The target was a phage tail assembly protein from Gammaproteobacteria.

Target sequence: MTIIATQTGELSDGLVFNGTIHKNFELRLPVMRDNGQALEETEERFQTVDGFAADYYYRCAVMAATLVRLGDIPQEELTAELLHDNMTPEDFNILLASRNVLKVKRNGGNPGSPDSGSQSLSSGATE

Starting minibinder sequence: MTKEEARAFVLETLYRTAVAYGAEEKEANDVISISLARIEKNLGDILEVFPDPDDISAYTAFIFRKTLEKYRAELAQ

Here is the predicted structure of the unmutated complex.
Amino acid sequence: MTIIATQTGELSDGLVFNGTIHKNFELRLPVMRDNGQALEETEERFQTVDGFAADYYYRCAVMAATLVRLGDIPQEELTAELLHDNMTPEDFNILLASRNVLKVKRNGGNPGSPDSGSQSLSSGATE
Amino acid sequence: MTKEEARAFVLETLYRTAVAYGAEEKEANDVISISLARIEKNLGDILEVFPDPDDISAYTAFIFRKTLEKYRAELAQ
Repeated sequence: MTIIATQTGELSDGLVFNGTIHKNFELRLPVMRDNGQALEETEERFQTVDGFAADYYYRCAVMAATLVRLGDIPQEELTAELLHDNMTPEDFNILLASRNVLKVKRNGGNPGSPDSGSQSLSSGATE
Repeated sequence: MTKEEARAFVLETLYRTAVAYGAEEKEANDVISISLARIEKNLGDILEVFPDPDDISAYTAFIFRKTLEKYRAELAQ
């Protein structure tokens, strides 16, 4: 079903949690509650939602909310703070690319094109 | 989207949000004006970090709600 559709993938560097490297992930698309809660969490931490520091944390908060799993990390530990403090930019871009693949599937039933720039995003480009 | 396109989208989102919150005409206009001014100051940064329309929409609605809450609290004093 499209509203619960997920995308699986593998991080490049992986996220270290309790001495183990975790790379395999599954994510879903956010719903508006996820975005709203991420903004609330961001404002609580930074006392604003404005500026690059808050903006980057917001991105982490949305992504953390949409991770169905990341390796064997307990769900209650998959937090905005964990991603923000421990995930490399290359891996975050892999997650963003996977989200874009899922958006394309929802919108037209077609996976992203090989030439869309979403395949191997490691530099911070979006899509 | 360009900065100009994003501004138009933000403004449209502010109007839809005001309707959703049942804001009266003067209240809606005041809160939209304040919210838009704040958002415009940060729009370049927003487009760099989260240019997805869903994120911009959520951010815009959040700013509107916080602005509306402050506006109403100040009137109650």

Nothing here was measured: the structures and effects on binding were computed, and are best taken as plausible guesses.

## Round 1: position 49

In the binder's valine 49 to alanine variant, predicted recognition of the target was far poorer than in the starting design, our first reference. From helix 2, the valine had rested against target Phe52, Asp55 and Tyr56, with a backbone hydrogen bond to Arg59. The variant could not be placed reliably on the target. Alanine keeps the backbone but gives up the valine's branches, so lost side-chain packing was the likely cause.

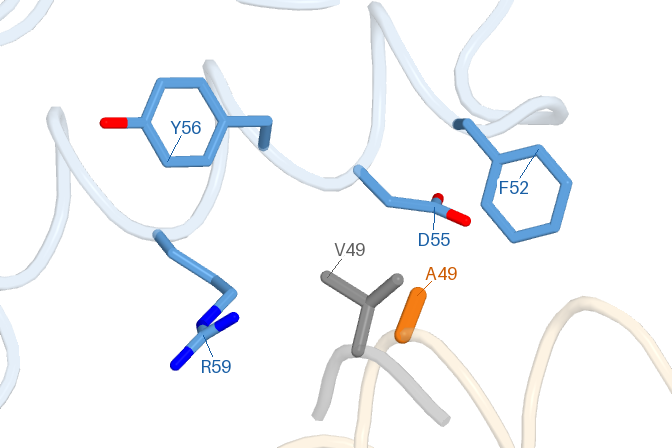
Binder valine 49 (gray) to alanine (orange), with target Phe52, Asp55, Tyr56 and Arg59 in blue. Dashes in these pictures mark polar contacts in a single prediction; a bond that most other predictions lack is treated as absent in the text.

## Round 2: positions 38 and 58

With the binder carrying arginine 38 to asparagine and alanine 58 to threonine, the modelled complex appeared far less stable than the reference. Binder Arg38, in helix 2, had formed a salt bridge with target Asp50, while Ala58, in helix 3, had sat against target Asn35. No trustworthy arrangement emerged, and we could not separate the lost charge from the added bulk.

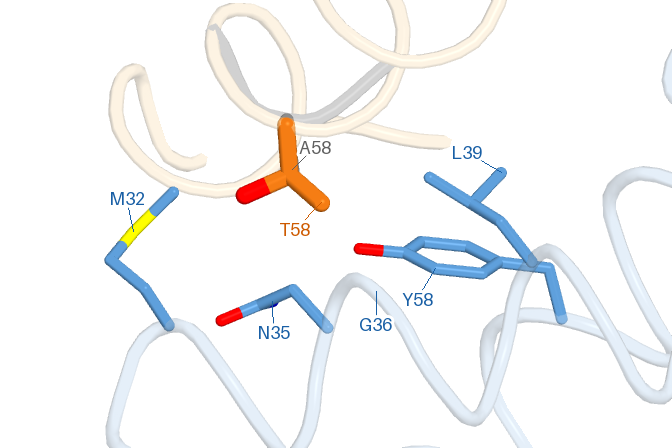
Alanine 58 to threonine, overlaid on the earlier pose, near target Asn35, Gly36 and Leu39.

## Round 3: position 45

Changing binder aspartate 45 to phenylalanine made predicted binding much weaker. This helix 2 aspartate had leaned on target Phe52, so we might have expected a ring to make a good neighbour. Instead, the binder's placement became uncertain. Perhaps the site had too little room for it.

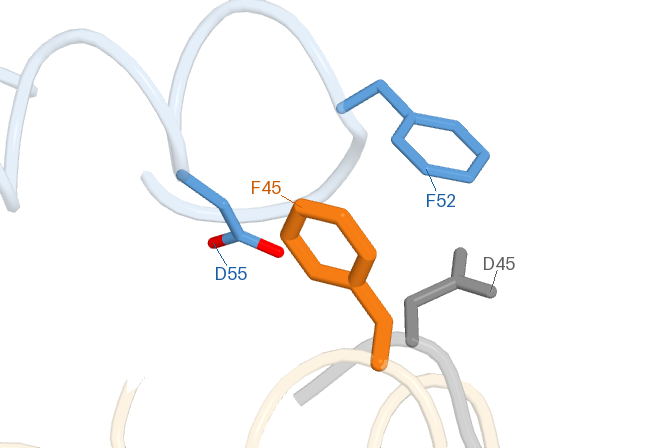
Aspartate 45 to phenylalanine, beside target Phe52 and Asp55.

## Round 4: position 58

In the calculations, binder alanine 58 to glutamate appeared to compromise binding severely. The alanine's methyl group had tucked against Asn35, on a target helix. With glutamate there was no dependable complex to inspect, but a long, charged side chain was plausibly hard to fit between the helices.

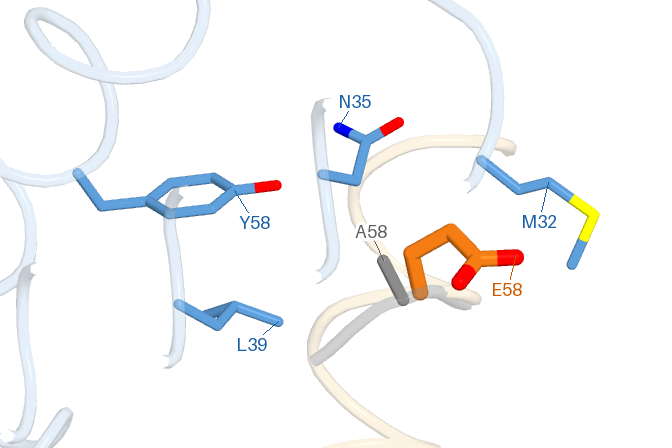
Alanine 58 to glutamate, with target Met32, Asn35, Leu39 and Tyr58.

## Round 5: position 58

In the binder's alanine 58 to tryptophan variant, recognition was predicted to be far poorer. The contact with target Asn35 gave way to an unresolved interface. An acid and a neutral ring had now both fared badly here, which suggested that size mattered more than charge.

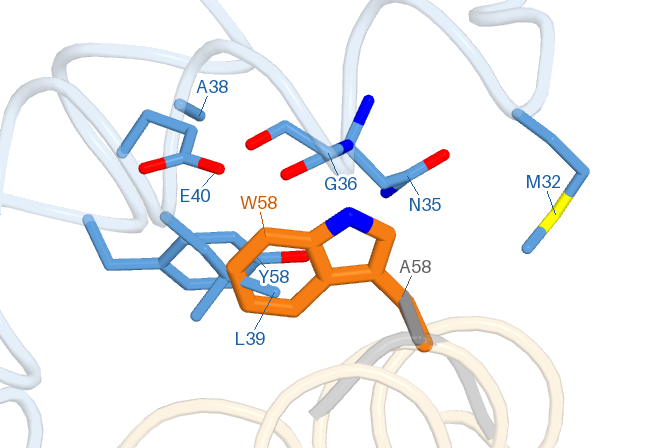
Alanine 58 to tryptophan, overlaid on the earlier pose, near target Asn35, Gly36, Leu39 and Tyr58.

## Round 6: positions 49 and 58

Carrying the binder edits valine 49 to serine and alanine 58 to serine, the computed complex looked much less stable than the reference. The valine had met target Phe52, Asp55 and Tyr56, and the alanine target Asn35; the variant found no convincing fit. Given round 1, shrinking the valine might have been enough, so we learned little about serine at 58.

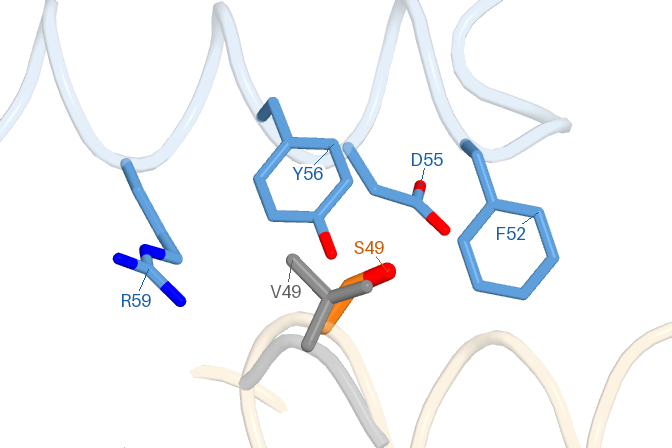
Valine 49 to serine, overlaid on the earlier pose, with target Phe52, Asp55, Tyr56 and Arg59.

## Round 7: position 66

Changing binder lysine 66 to alanine made expected binding far weaker. From helix 3, the lysine had formed salt bridges with target Glu40 and Glu43, acids about a helical turn apart. Alanine had neither the reach nor the charge to pair with them, which probably explained why no clear binding mode remained.

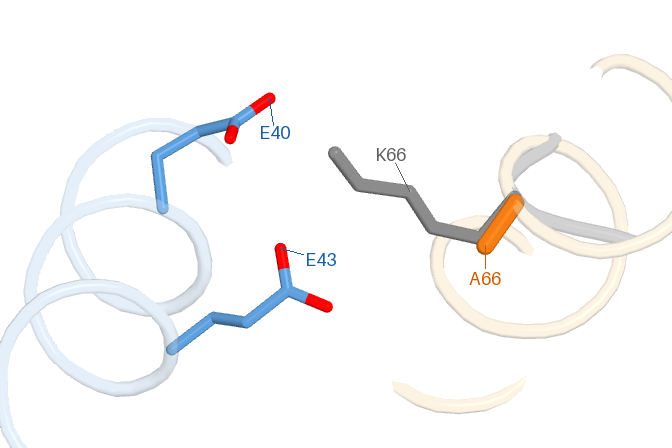
Lysine 66 to alanine, overlaid on the earlier pose, facing target Glu40 and Glu43.

## Round 8: positions 55 and 63

Together, binder aspartate 55 to asparagine and isoleucine 63 to glutamine appeared to cut predicted binding sharply. Both sat in helix 3. The aspartate had hydrogen-bonded to target Asn35 and Tyr58 and lain against that tyrosine, whereas the isoleucine had only grazed target Val49. The new geometry was too uncertain to blame either edit, and the starting design remained the reference.

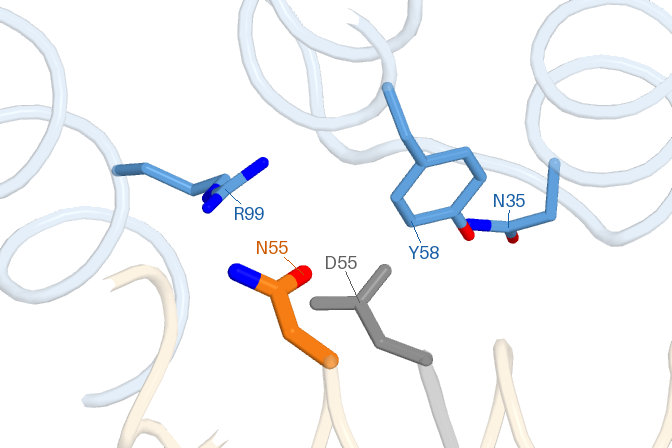
Aspartate 55 to asparagine, among target Asn35, Tyr58 and Arg99.

## Round 9: position 50

In the binder's phenylalanine 50 to leucine variant, predicted recognition was far better. In the loop between helices 2 and 3, the phenylalanine had contacted target Asp55 and Tyr58. Leucine kept those neighbours and also reached target Arg59, although binder Asn42 lost its hydrogen bond to target Asp50.

Why might a smaller residue have helped? Leucine is still hydrophobic, but it may have settled among these side chains more easily than a broad, rigid ring. This variant became the reference, and Leu50 was carried forward.

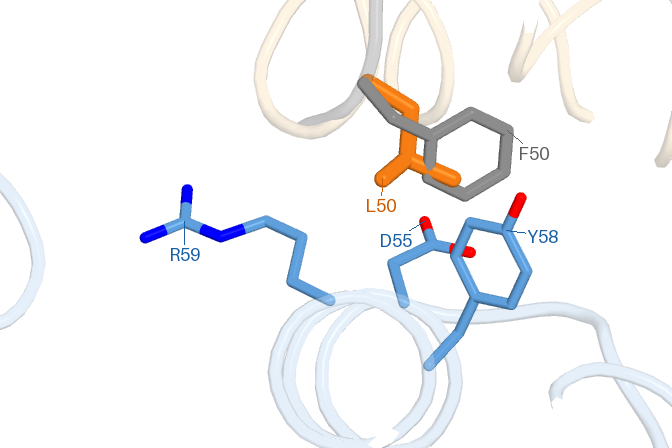
Phenylalanine 50 to leucine, with target Asp55, Tyr58 and Arg59.

## Round 10: position 65

With binder arginine 65 changed to histidine, the modelled complex appeared far less stable than the new reference. The arginine had reached from helix 3 to form a salt bridge with target Glu40, but histidine made no consistent contact with the target. Being shorter and mostly uncharged at neutral pH, it was presumably a poor partner for that acid.

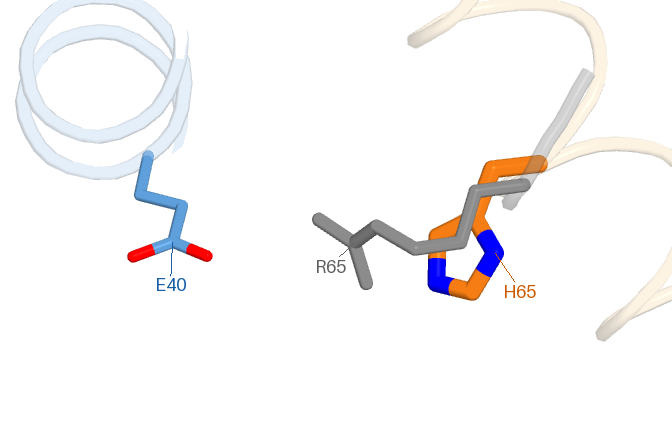
Arginine 65 to histidine, opposite target Glu40.

## Round 11: position 49

Changing binder valine 49 to glutamine made computed binding much weaker. In the reference, the valine nestled among target Phe52, Asp55, Tyr56 and Arg59; glutamine retained only Asp55. The losses spread along helix 2, as binder Asn42 left target Asp50, and binder Asp45 and Glu48 left target Phe52. A compact, nonpolar residue here seemed to help seat that whole stretch of helix.

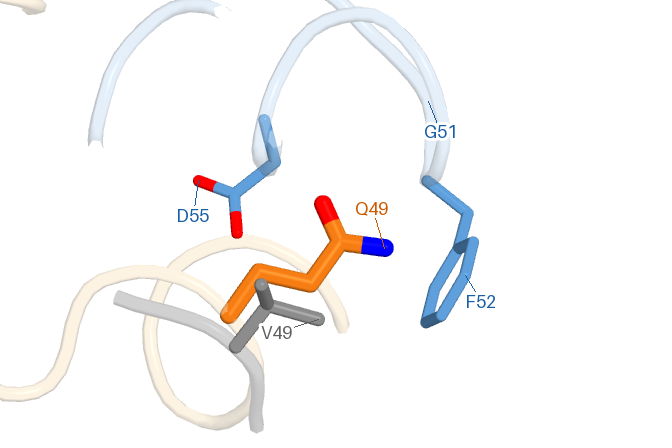
Valine 49 to glutamine, with the old binder overlaid on the new pose, near target Gly51, Phe52 and Asp55.

## Round 12: position 55

According to the prediction, binder aspartate 55 to tyrosine impaired binding heavily. The aspartate had hydrogen-bonded to target Asn35 and Tyr58, and the tyrosine variant had no well-defined position on the target. It may have surrendered those bonds without gaining enough in return, but the contacts could not settle that.

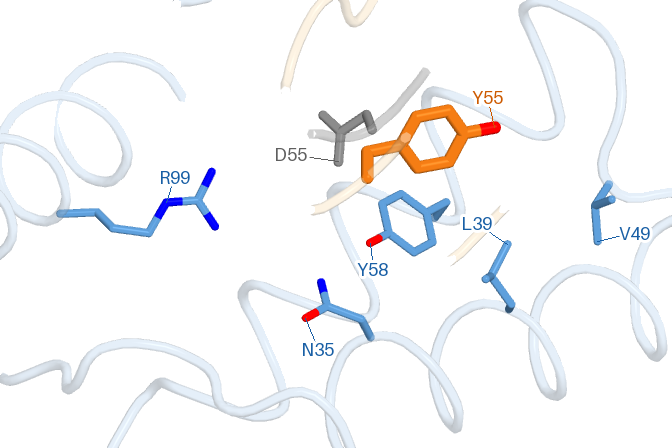
Aspartate 55 to tyrosine, near target Asn35, Tyr58 and Arg99.

## Round 13: position 45

In the binder's aspartate 45 to threonine variant, modelled recognition was far poorer. Threonine preserved the contact with target Phe52 and even added target Gly51, so the contacts did not explain the result. Touching more of the target was no guarantee of a better design.

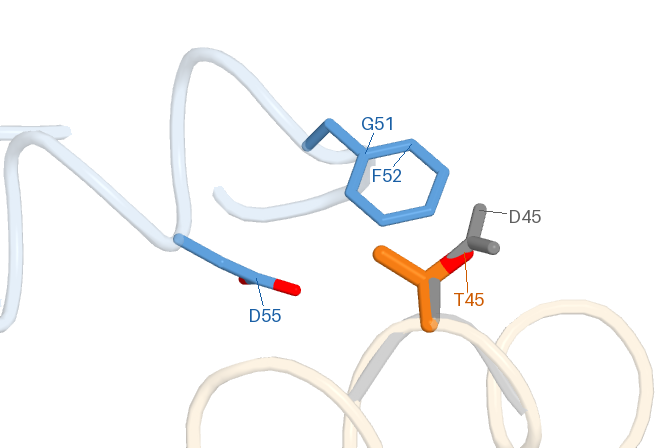
Aspartate 45 to threonine, with the old binder overlaid on the new pose, near target Gly51, Phe52 and Asp55.

## Round 14: position 46

Carrying the binder edit isoleucine 46 to arginine, the predicted complex appeared much less stable than the reference. This helix 2 isoleucine had merely brushed target Asp55. Arginine formed a salt bridge with that acid and lay against target Phe52. Meanwhile, binder Asp45 and Glu48 lost their hold on Phe52, and binder Val49 parted from target Tyr56. The new charge pair apparently could not repay the disturbed packing.

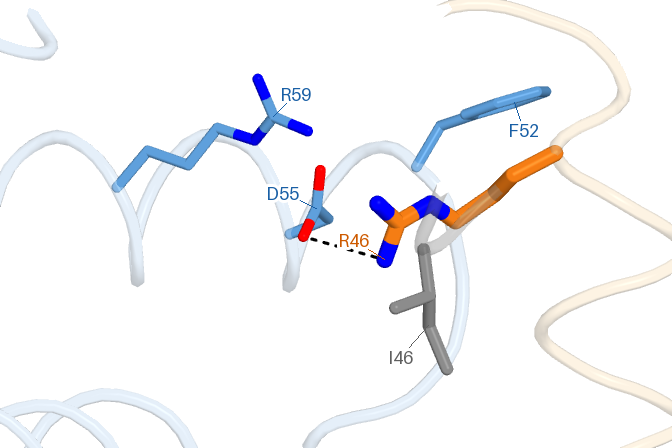
Isoleucine 46 to arginine, with the old binder overlaid on the new pose, near target Phe52, Asp55 and Arg59.

## Round 15: position 50

Changing binder leucine 50 to tyrosine made predicted binding far weaker. Leucine had fitted against target Asp55, Tyr58 and Arg59, whereas tyrosine left the docking in doubt. Both aromatic residues tried in this loop position had now trailed leucine, supporting a preference for a smaller, aliphatic side chain.

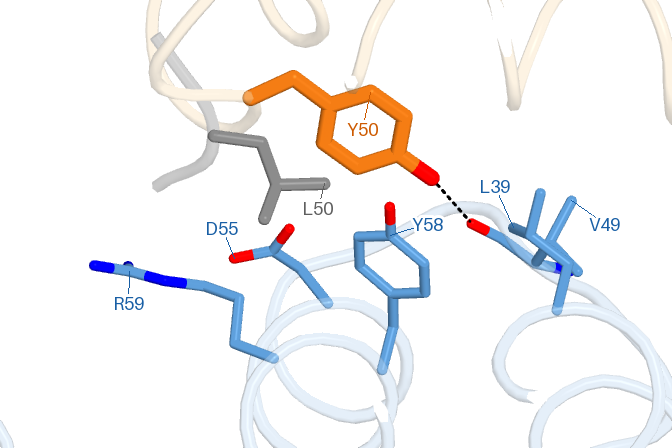
Leucine 50 to tyrosine, near target Asp55, Tyr58 and Arg59.

## Round 16: position 62

In the calculations, binder phenylalanine 62 to isoleucine appeared to undermine binding badly. From helix 3, the ring had spanned Leu39, Glu40 and Glu43 on a target helix and Val49 on a target loop. Isoleucine yielded no credible complex. Hydrophobicity alone seemed insufficient here; the patch probably called for the ring's breadth and reach.

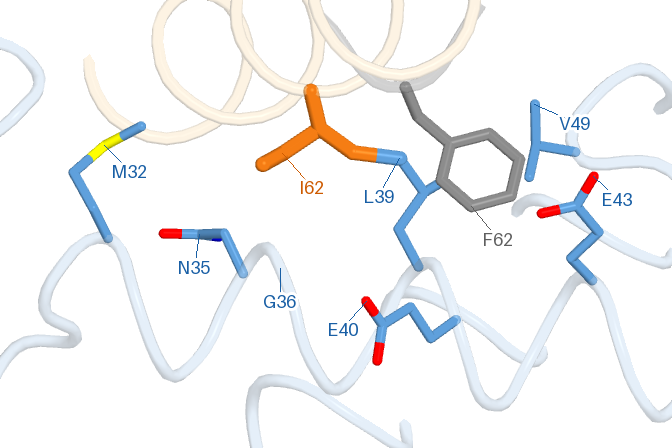
Phenylalanine 62 to isoleucine, near target Leu39, Glu40, Glu43 and Val49.

## Round 17: position 55

In the variant with binder aspartate 55 changed to asparagine, this time on its own, expected recognition was far poorer. Where aspartate had bonded to target Asn35 and Tyr58, no reliable interface remained. The two residues are similar in size, so the swap may have weakened those hydrogen bonds while offering no extra packing. The Leu50 design stayed the reference.

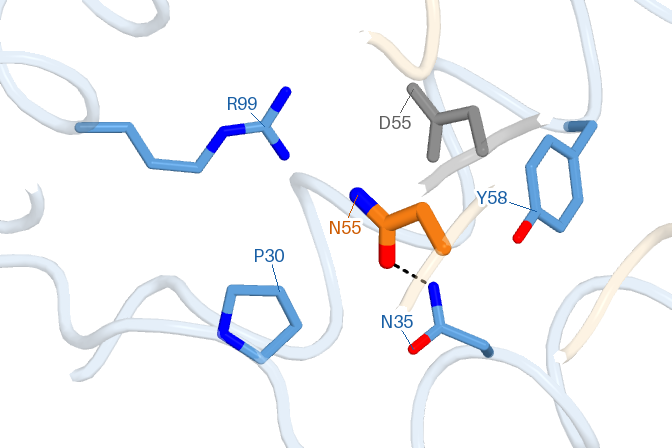
Aspartate 55 to asparagine, with target Pro30, Asn35, Tyr58 and Arg99.

## Round 18: position 59

With binder tyrosine 59 changed to lysine, the computed complex appeared more stable than the reference. This helix 3 tyrosine had touched target Val49 and hydrogen-bonded to target Asp50. Lysine gave up that bond, but lay along target Leu39 and Val49, hydrogen-bonded to that valine's backbone, and formed a salt bridge with target Asp55. Its hydrocarbon stem and charged tip seemed well matched to a nonpolar patch beside an acid.

Elsewhere, binder Arg38 gained packing against target Asp50, binder Ile63 against target Val49, and the binder's own Asp55 formed a salt bridge with target Arg99. Lys59 joined Leu50 in the reference.

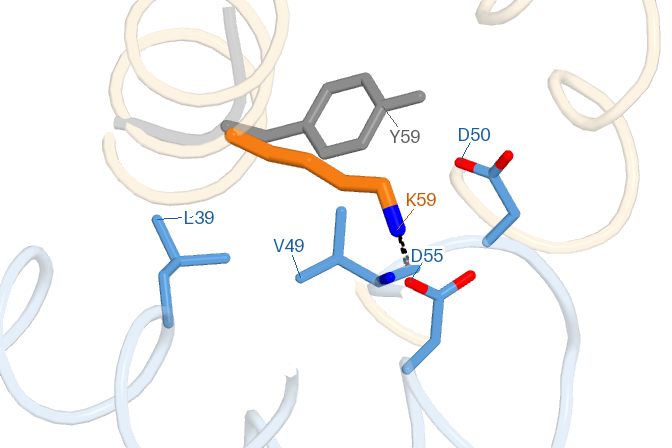
Tyrosine 59 to lysine, with target Leu39, Val49, Asp50 and Asp55.

## Round 19: positions 45 and 55

Changing binder aspartate 45 to serine and aspartate 55 to phenylalanine made predicted binding stronger. Serine kept the contact with target Phe52, added Gly51, and hydrogen-bonded to target Asp55, plausibly suiting that acid better than another acid had. Phenylalanine gave up the hydrogen bond to target Asn35 and the salt bridge to Arg99, but settled against target Tyr58, Arg59, Val62 and Arg99, with a backbone hydrogen bond to Tyr58.

Binder Ile46 also gained a backbone hydrogen bond to target Asp55, while binder Pro51 met target Leu96 and binder Lys59 met target Tyr58. Both edits were kept, and neither could claim the credit alone. Nor was it clear why phenylalanine was accepted where tyrosine had not been, since binder positions 45 and 59 also differed.

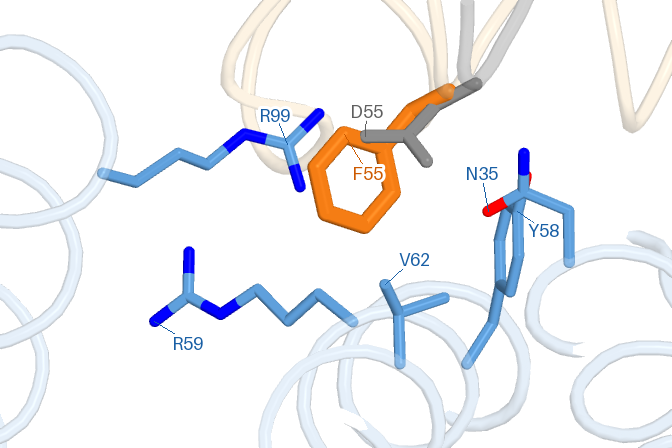
Aspartate 55 to phenylalanine, among target Asn35, Tyr58, Arg59, Val62 and Arg99.

## What the predictions favored

The round 19 variant was the best overall, with far better predicted binding than the start. It carried serine 45, leucine 50, phenylalanine 55 and lysine 59.

Final sequence: MTKEEARAFVLETLYRTAVAYGAEEKEANDVISISLARIEKNLGSILEVLPDPDFISAKTAFIFRKTLEKYRAELAQ

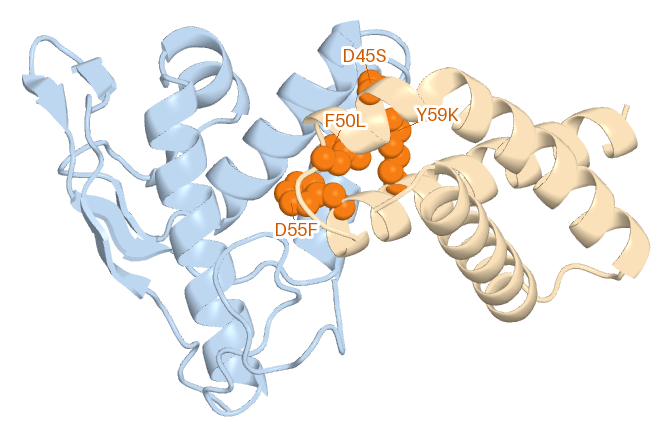
The whole final complex, with the target pale blue, the binder pale orange and side chains that differ from the start as orange spheres.

So what did this target want? First, the predictions favored nonpolar side chains of particular shapes. These were a compact valine at binder position 49 against target Phe52 and Tyr56, a leucine at 50 beside target Tyr58, a small alanine at 58 against target Asn35, and a broad phenylalanine at 62 across target Leu39 and Val49.

Second, they favored long, positive side chains facing the target's acids: binder Lys59 for target Asp55, binder Arg65 for target Glu40, and binder Lys66 for target Glu40 and Glu43. Binder Arg38 paired with target Asp50, though it was never edited alone. Serine at binder position 45 and phenylalanine at 55 were supported only as a pair, with Lys59 present.

Finally, the predictions argued against shrinking binder position 49 or making it polar, putting a ring at 50, enlarging 58, trading the ring at 62 for isoleucine, or removing the charge at 65 or 66. They also disfavored phenylalanine or threonine at 45, lone edits to asparagine or tyrosine at 55, and arginine at 46, whose new salt bridge came at the expense of the packing around it.